Helices on a mixed basic and greasy surface of a PilZ domain

A protein surface that mixes positive charge with oily patches sets a binder two tasks at once. The oily patches call for side chains that bury well, while the charged groups lose water on contact and need partners in return. Histidines complicate matters further, being flat, partly polar and only sometimes charged. The target here is a PilZ domain-containing protein from Desulfarculaceae; many PilZ domains are known to bind the bacterial messenger cyclic di-GMP. The binder is a minibinder of 68 residues, built largely from helices. Every structure and every outcome below is a structure prediction model's opinion of the interface, and none was measured at the bench.

Target sequence: MGPERRAQIRDDADFAMELLVREAVSGKPLSTPCPAQVVNISRRGCCLALRRLDCGGFHLHRCLQSPQDYLLEFNLPLPGGGARLVTAELRWLNREPDDQDMPFRAGLALVKHPRP

Starting binder sequence: MSKYQKLLKKAFEKVGLKFKESYSFSDAIDLLFEKTGKDMDEILFKVKALRKTGKEEDEKKLAKFLAQ

Predicted structure:
Amino acid sequence: MGPERRAQIRDDADFAMELLVREAVSGKPLSTPCPAQVVNISRRGCCLALRRLDCGGFHLHRCLQSPQDYLLEFNLPLPGGGARLVTAELRWLNREPDDQDMPFRAGLALVKHPRP
Amino acid sequence: MSKYQKLLKKAFEKVGLKFKESYSFSDAIDLLFEKTGKDMDEILFKVKALRKTGKEEDEKKLAKFLAQ
Repeated sequence: MGPERRAQIRDDADFAMELLVREAVSGKPLSTPCPAQVVNISRRGCCLALRRLDCGGFHLHRCLQSPQDYLLEFNLPLPGGGARLVTAELRWLNREPDDQDMPFRAGLALVKHPRP
Repeated sequence: MSKYQKLLKKAFEKVGLKFKESYSFSDAIDLLFEKTGKDMDEILFKVKALRKTGKEEDEKKLAKFLAQ
């Protein structure tokens, strides 16, 4: 298993979700909903698996220069049912060449206290 | 202009593009894709490597890929 487990404990989450990209200032959606898989999640961030970096008509590389300008949103299922809306900023993009179905990875930093 | 931008300019010129200092990282990816039709994810990761290292060898790898 990954020897670079970080100081933070990450849950091995493995669930499908839909990612939406918004412009942070206006709240305007920049994508349609885009299927993704959460690979792991913690209080501070998560790793997504993606089939393509062109996510619902928005290529995620655009976030790398100005990560605070873009909000990535998805619903996190809760243990008792229901879901919580999660808001995050992109931190990194990478490849997983051994994953033929979803070869891309995105690292997200969760926004703890989003303010207007 | 940074080292990275000077080398990226060289890659732009090899494919017939003018480089402007005002171009963001995303602008550069989009312009190289529009000009060459090469795989955008490969362009992304090669330009990312160039930005990380600022080394001429990474500019040459990018330029070789764009010319294929």

The target site combines Arg52, Arg62, Arg91 and Arg95 with Leu53, Leu64, Leu93, Trp92 and Phe104. His59, His61, Gln65, Asn94 and Asp54 lie among them. The starting binder had no reliable predicted placement on this surface, so its contacts could not be listed. Each step below was judged against the best design so far.

The first step was Lys46→His, in the binder's third helix. The way I see it, this substitution was a predicted non-event for binding. It exchanged a long, positively charged side chain for a smaller aromatic one, but neither version was placed with confidence, so no contact explains the result. The starting design was kept.

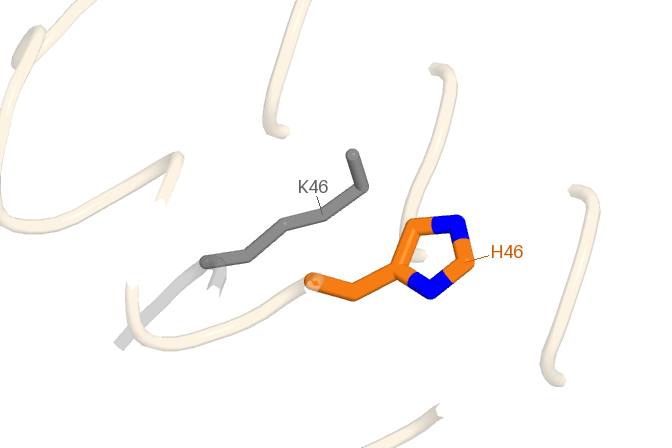
Close-up of the binder's Lys46→His, with the old side chain gray and the new one orange; the target's residues would be blue, but none is close enough to be drawn. Here and below, any dashes link polar atoms that lie close in one sampled model; the description keeps to bonds found in a majority of the models.

The next step was Phe45→Thr, also in the third helix. In the presence of this substitution, predicted binding to the target appeared diminished, by a plain margin. A large aromatic ring gave way to a small, partly polar side chain, and the loss of oily surface may have mattered. Without a dependable pose before or after, that remains a guess. The starting design was kept.

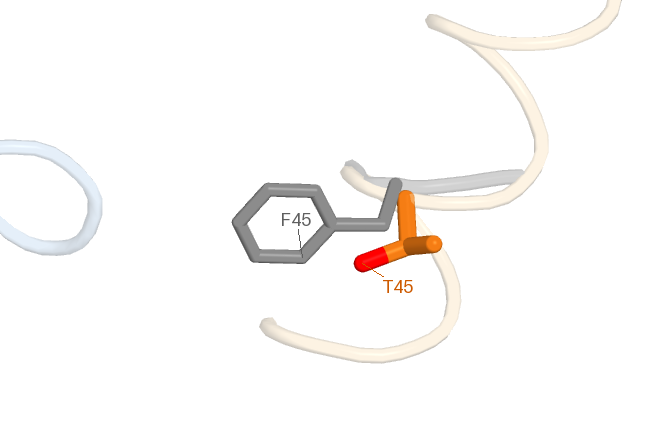
Close-up of the binder's Phe45→Thr, with the old binder laid onto the new pose and no target residue close enough to be drawn.

Then came Lys61→Glu, in the fourth helix. The variant was logged as a binder predicted to be on par with the best design so far. The substitution reversed a charge, which might be expected to matter beside a target rich in arginine, but no trustworthy pose put either side chain near the target. The starting design was kept again.

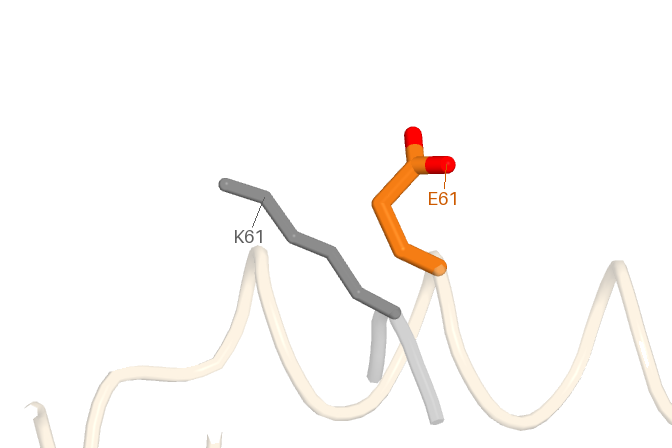
Close-up of the binder's Lys61→Glu, with no target residue close enough to be drawn.

The following step combined Leu17→Ile in a loop, Phe33→His in the second helix and Lys48→Leu in the third. Consider the three together: they tended to improve predicted binding, by a plain margin, and were carried forward. The model now offered a usable pose, in which the binder's Leu48 rested against the target's Leu64. An oily side chain suits that leucine better than a charged lysine would, which may be part of the reason. Ile17 and His33 made no lasting contact with the target, but no variant separated the three, so the credit stays shared.

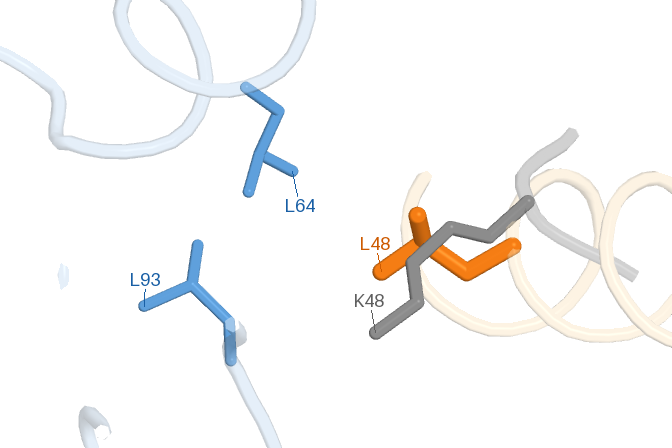
Close-up of the binder's Lys48→Leu, with the target's Leu64 and Leu93.

On this new design, Glu42→Arg, Leu44→Asp and Leu48→Ile were made together in the third helix. The way I see it, this trio was a large predicted loss for binding. Beforehand, the binder's Glu42 had formed a salt bridge with the target's Arg95, Leu44 had lain against His61, and Leu48 had covered Leu64. Afterward the pose was no longer reliable. Arginine at position 42 would set like charges against each other at Arg95, a likely contributor, though the trio cannot be untangled. The previous design stayed in place.

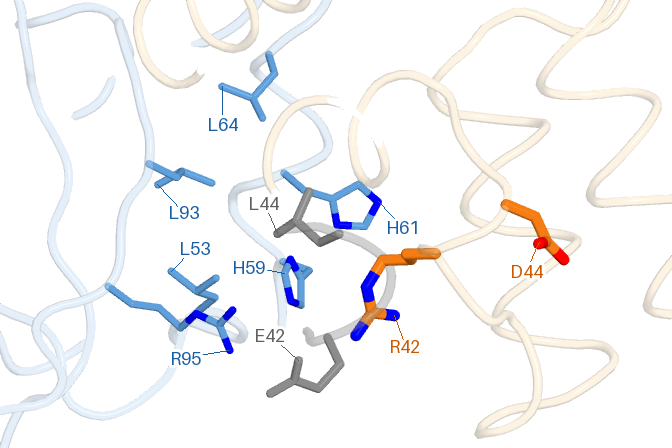
Close-up of the binder's Leu44→Asp and Glu42→Arg, with the variant laid onto the earlier design's pose and the target's Leu53, His59, His61, Leu64, Leu93 and Arg95.

The next combination was Phe25→Tyr and Asp30→Gln in the second helix, with Leu44→Gln in the third. In the presence of these substitutions, predicted binding appeared greatly diminished. In the best design so far, the binder's Phe25 covered the target's Leu64 and Gln65, and its backbone hydrogen-bonded to Gln65. Asp30 formed a salt bridge with Arg62, and Leu44 touched His61. The variant had no dependable pose. Glutamine carries no charge to pair with Arg62, which may have contributed, but the blame is shared. Nothing was carried forward.

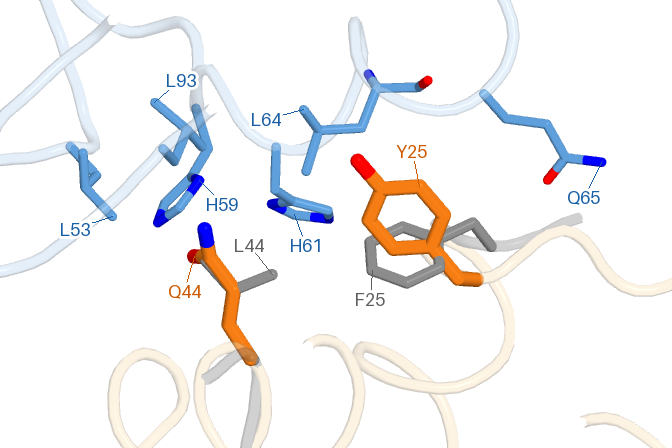
Close-up of the binder's Phe25→Tyr and Leu44→Gln, with the variant laid onto the earlier design's pose and the target's Leu53, His59, His61, Leu64, Gln65 and Leu93.

Leu48→Tyr was then made by itself. The variant was logged as a binder predicted to be much looser than the best design so far. Leu48 had rested on the target's Leu64; with tyrosine in its place, the confident pose disappeared. Tyrosine is larger and carries a polar hydroxyl, but it can also cover a leucine, so the old contact alone does not account for so large a drop. Leu48 was retained.

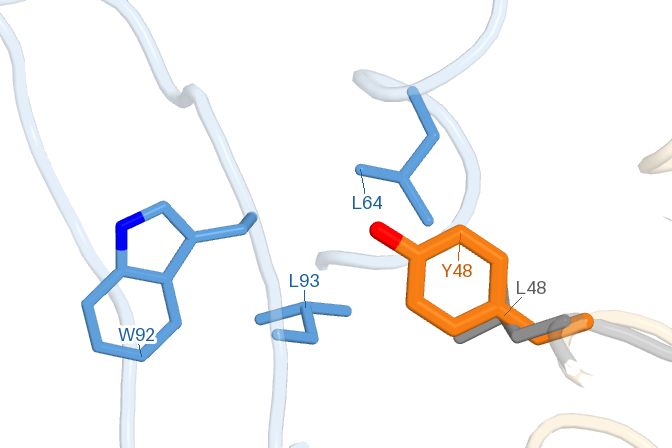
Close-up of the binder's Leu48→Tyr, with the target's Leu64, Trp92 and Leu93.

Another trio followed: Asp30→Tyr in the second helix, with Met40→Asn and Phe45→Leu in the third. Consider this set, which tended to worsen predicted binding severely. The binder's Asp30 had paired with the target's Arg62, and Met40 had lain against His59. Phe45 had the broadest reach, touching Leu53, Leu93, Asn94, Arg95 and Phe104. The variant gave up a charge, an oily side chain and an aromatic ring, and its pose could not be trusted. Any of these losses could have contributed. The best design was unchanged.

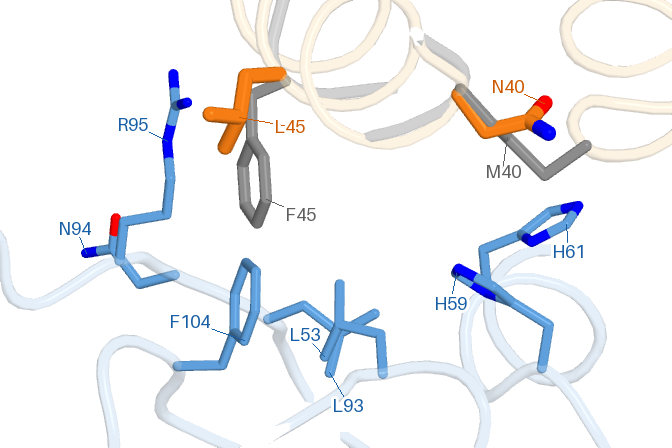
Close-up of the binder's Phe45→Leu and Met40→Asn, with the variant laid onto the earlier design's pose and the target's Leu53, His59, His61, Leu93, Asn94, Arg95 and Phe104.

Asp41→Glu, Leu44→Asp and Phe45→Trp came next, all in the third helix. The way I see it, this group was a large predicted loss for binding. The binder's Asp41 had hydrogen-bonded to the target's His59 and touched Phe104, beside the contacts of Leu44 and Phe45 already described. Glutamate kept the charge and tryptophan kept the aromatic character, yet no confident pose remained. Both are larger than the residues they replaced, so a poorer fit is possible, but the group does not show which member did the harm. It was not adopted.

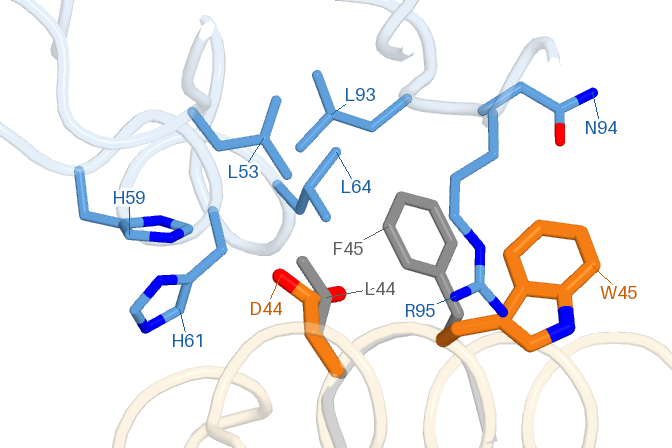
Close-up of the binder's Phe45→Trp and Leu44→Asp, with the variant laid onto the earlier design's pose and the target's Leu53, His59, His61, Leu64, Leu93, Asn94 and Arg95.

The next set was Ser24→His in a loop, Ile29→Tyr in the second helix and Leu48→Pro in the third. In the presence of these substitutions, predicted binding appeared greatly diminished. The binder's Ser24 had only grazed the target's Gln65, while Ile29 had lain against His61 and Leu48 against Leu64. Proline commonly disrupts helices, so it is a natural suspect for the lost pose, though the other two changes cannot be cleared. The earlier design was kept.

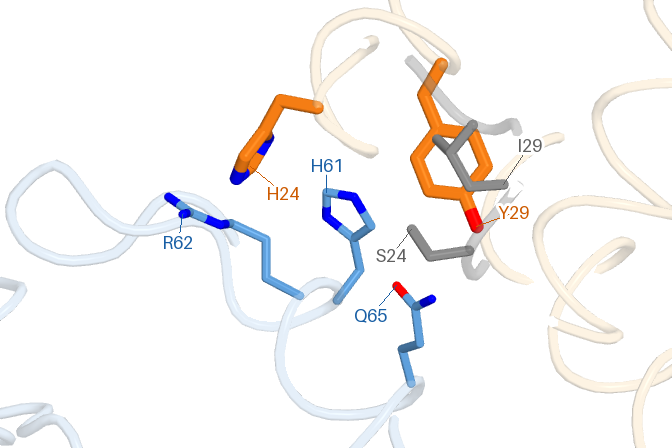
Close-up of the binder's Ile29→Tyr and Ser24→His, with the target's His61, Arg62 and Gln65.

Asp41→Leu, Leu44→Ile and Phe45→Gln were then tried together in the third helix. The variant was logged as a binder predicted to be much looser than the best design so far. Leucine could not keep the charge of Asp41, which had hydrogen-bonded to the target's His59, and glutamine could not replace the aromatic surface of Phe45. Those losses plausibly contributed to the vanished pose, in shares that cannot be assigned. The best design stood.

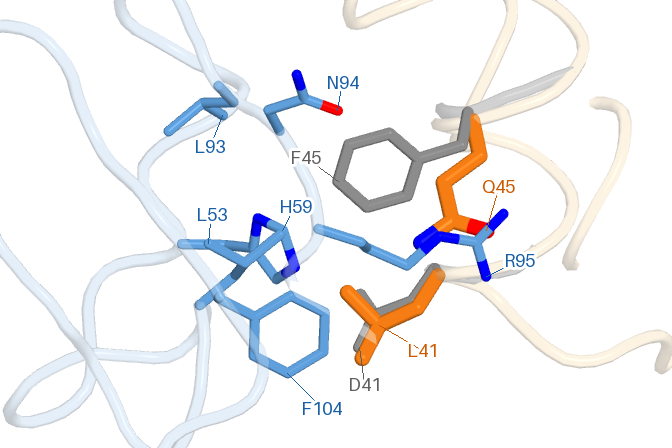
Close-up of the binder's Asp41→Leu and Phe45→Gln, with the variant laid onto the earlier design's pose and the target's Leu53, His59, Leu93, Asn94, Arg95 and Phe104.

Leu44→Thr followed as a single substitution. Consider this change, which tended to improve predicted binding by a large margin; it was carried forward. The binder's Leu44 had touched only the target's His61, whereas Thr44 touched both Leu53 and His61. Elsewhere, Asp39 and Asp41 each gained a salt bridge with Arg52, and Asp41 also hydrogen-bonded to the backbone of Leu53. Threonine is smaller and more polar than leucine, which may have let the neighboring acids settle against the target's arginine.

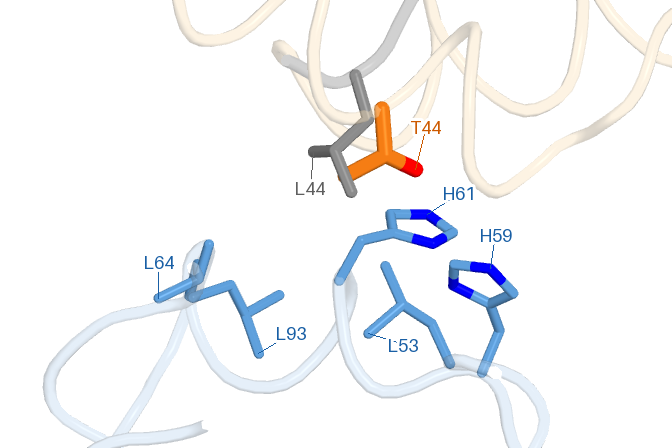
Close-up of the binder's Leu44→Thr, with the target's Leu53, His59, His61, Leu64 and Leu93.

With Thr44 in place, Ile29→Val was made in the second helix. The way I see it, this was a plain predicted loss for binding. Valine still lay against the target's His61, and the binder's Asp30 even gained a hydrogen bond to that histidine. Valine is slightly smaller than isoleucine, so thinner oily cover is a reasonable inference. The added hydrogen bond did not make up the difference. Ile29 was retained.

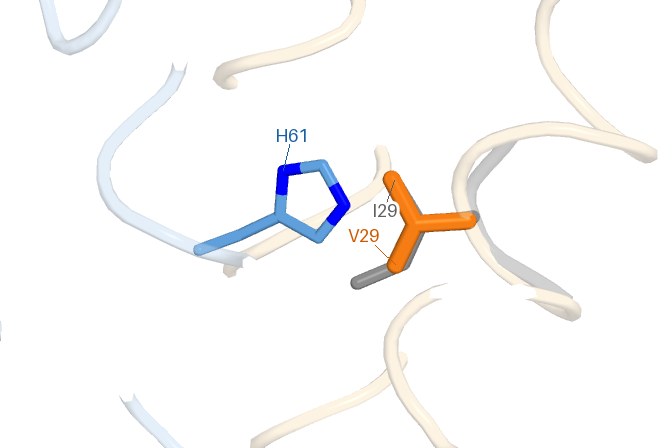
Close-up of the binder's Ile29→Val, with the target's His61.

Ser26→Asp came next, also in the second helix. In the presence of this substitution, predicted binding appeared diminished, by a plain margin. The binder's Ser26 had hydrogen-bonded to the target's His61; Asp26 instead lay against His61 and Arg62, while Asp30 gained a hydrogen bond to His61. An acid near an arginine would ordinarily seem favorable, so the listed contacts do not explain the loss. Ser26 was retained.

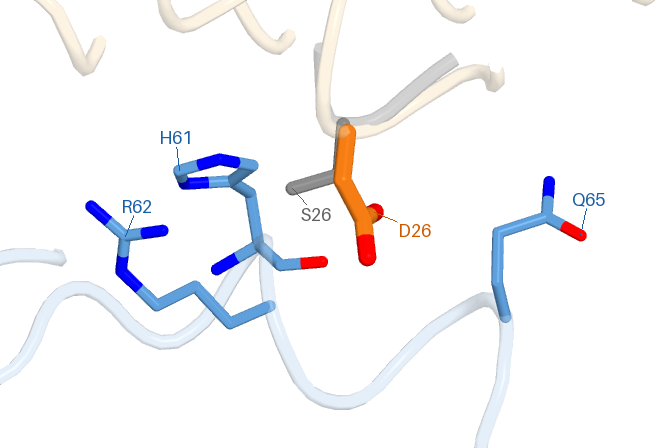
Close-up of the binder's Ser26→Asp, with the target's His61, Arg62 and Gln65.

The next step joined Phe25→Leu and Ser26→His in the second helix with Asp41→Ser in the third. The variant was logged as a binder predicted to be much looser than the best design so far. The binder's Phe25 had covered the target's Leu64, and Ser26 had hydrogen-bonded to His61. Asp41 had bridged to Arg52, bonded to the backbone of Leu53 and to His59, and touched Phe104. Serine has no charge to offer Arg52, a likely part of the lost pose, but only a part that can be guessed at. The set was dropped.

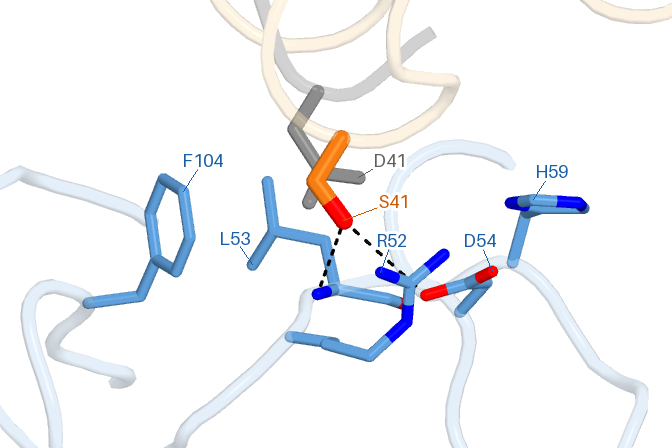
Close-up of the binder's Asp41→Ser, with the target's Arg52, Leu53, Asp54, His59 and Phe104.

Gln5→Glu in the first helix, Ile29→Val in the second and Met40→Leu in the third were then combined. Consider this set, which tended to worsen predicted binding by a large margin. Neither residue at position 5 held a steady contact with the target. Val29 stayed on His61, Leu40 touched His59 and His61 where Met40 had touched only His59, and Asp30 again hydrogen-bonded to His61. Ile29→Val alone had already been unfavorable, but by less. The contacts do not reveal where the extra loss came from, and the best design was kept.

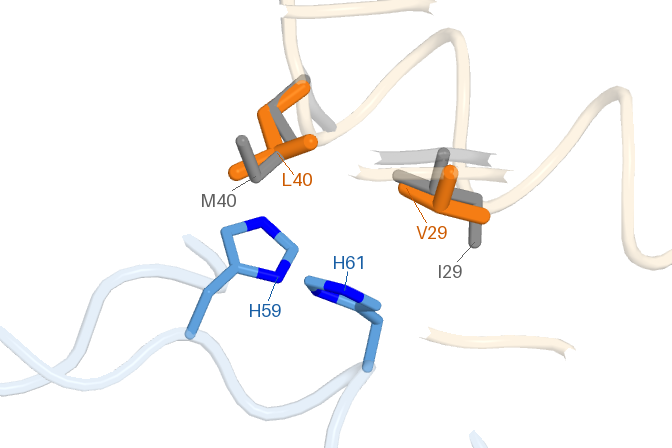
Close-up of the binder's Met40→Leu and Ile29→Val, with the target's His59 and His61.

Leu48→Tyr was then made again, this time alongside Thr44. The way I see it, this was a large predicted gain for binding, and it was carried forward. The binder's Leu48 had covered the target's Leu64; Tyr48 covered both Leu64 and Leu93, and the backbone of Ser26 gained a hydrogen bond to Gln65. The larger aromatic ring probably buried more oily surface. The same substitution had fared badly beside Leu44, so its predicted value depended on its surroundings.

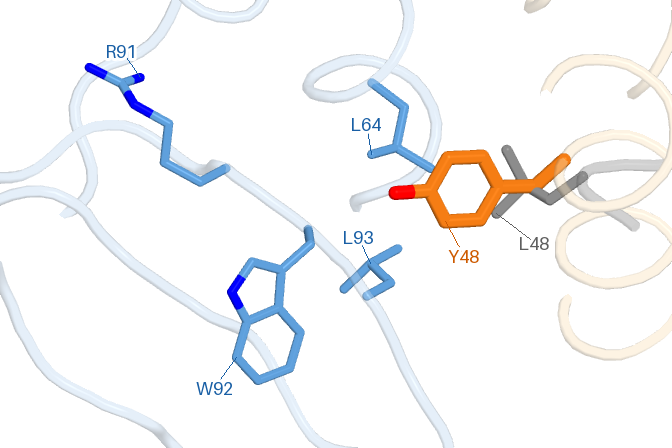
Close-up of the binder's Leu48→Tyr, made alongside Thr44, with the target's Leu64, Arg91, Trp92 and Leu93.

The next step joined Ser24→Thr and Asp39→Trp, both in loops, with Phe45→Ile in the third helix. In the presence of these substitutions, predicted binding appeared greatly diminished. The binder's Ser24 had made only slight contact with the target's Gln65, but Asp39 had bridged to Arg52 and Phe45 had covered its wide patch from Leu53 to Phe104. Tryptophan cannot supply the lost negative charge, nor isoleucine the aromatic ring. Either loss could have helped undo the pose, and the step does not separate them. The set was not adopted.

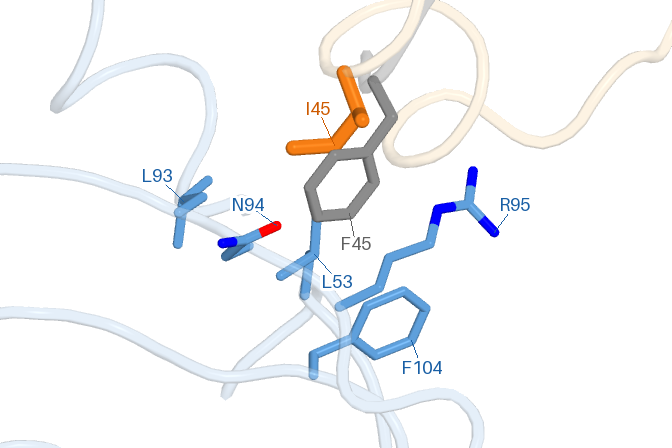
Close-up of the binder's Phe45→Ile, with the variant laid onto the earlier design's pose and the target's Leu53, Leu93, Asn94, Arg95 and Phe104.

The overall best was therefore the design carrying Ile17, His33, Thr44 and Tyr48, predicted to bind far better than the starting binder and placed with confidence on the target.

Final binder sequence: MSKYQKLLKKAFEKVGIKFKESYSFSDAIDLLHEKTGKDMDEITFKVYALRKTGKEEDEKKLAKFLAQ

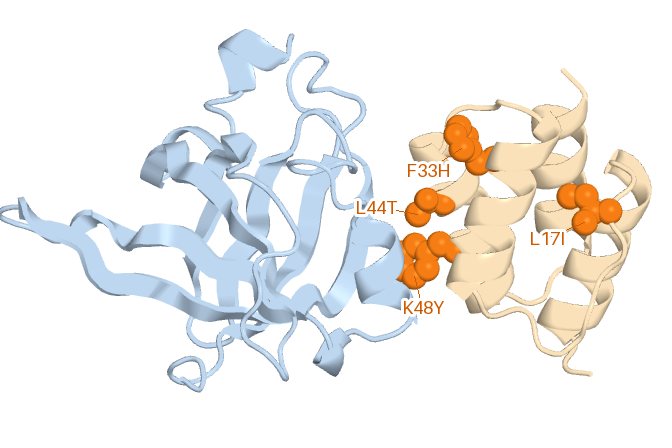
The whole final complex, with the target pale blue, the binder pale orange, and the side chains that differ from the start shown as orange spheres.

What this target wants from a binder, as far as the predictions favor anything, is an oily core ringed by acids. In the third helix, Phe45 spans the target's Leu53, Leu93, Asn94, Arg95 and Phe104, and Tyr48 covers Leu64 and Leu93. The predictions favor a large aromatic side chain at 45: threonine lost ground even before a reliable pose existed, and leucine, isoleucine, glutamine and tryptophan all appeared in failing groups. At 48 they favor tyrosine, but only with Thr44 beside it. At 44 they favor small, partly polar threonine over leucine; aspartate, glutamine and isoleucine were tried only in company, so their own effects are unknown.

The acids answer the arginines: Asp39 and Asp41 face Arg52, Asp30 faces Arg62, and Glu42 faces Arg95. The predictions favor keeping them, with the caution that every replacement at these positions came in a group. In the second helix, Phe25 serves Leu64 and Gln65, and Ile29 covers His61, where even valine cost something. Ser26 is best left alone, since aspartate there was unfavorable for reasons the contacts do not show. Met40 sits on His59, though its own weight was never isolated.

The main things to avoid are trading these acids for neutral or positive residues, shrinking the oily side chains, and placing proline within the third helix. One loose end is Lys46, which lies near Arg95 with the same charge. Its replacement by histidine was tested only before a dependable pose existed, so that position remains open.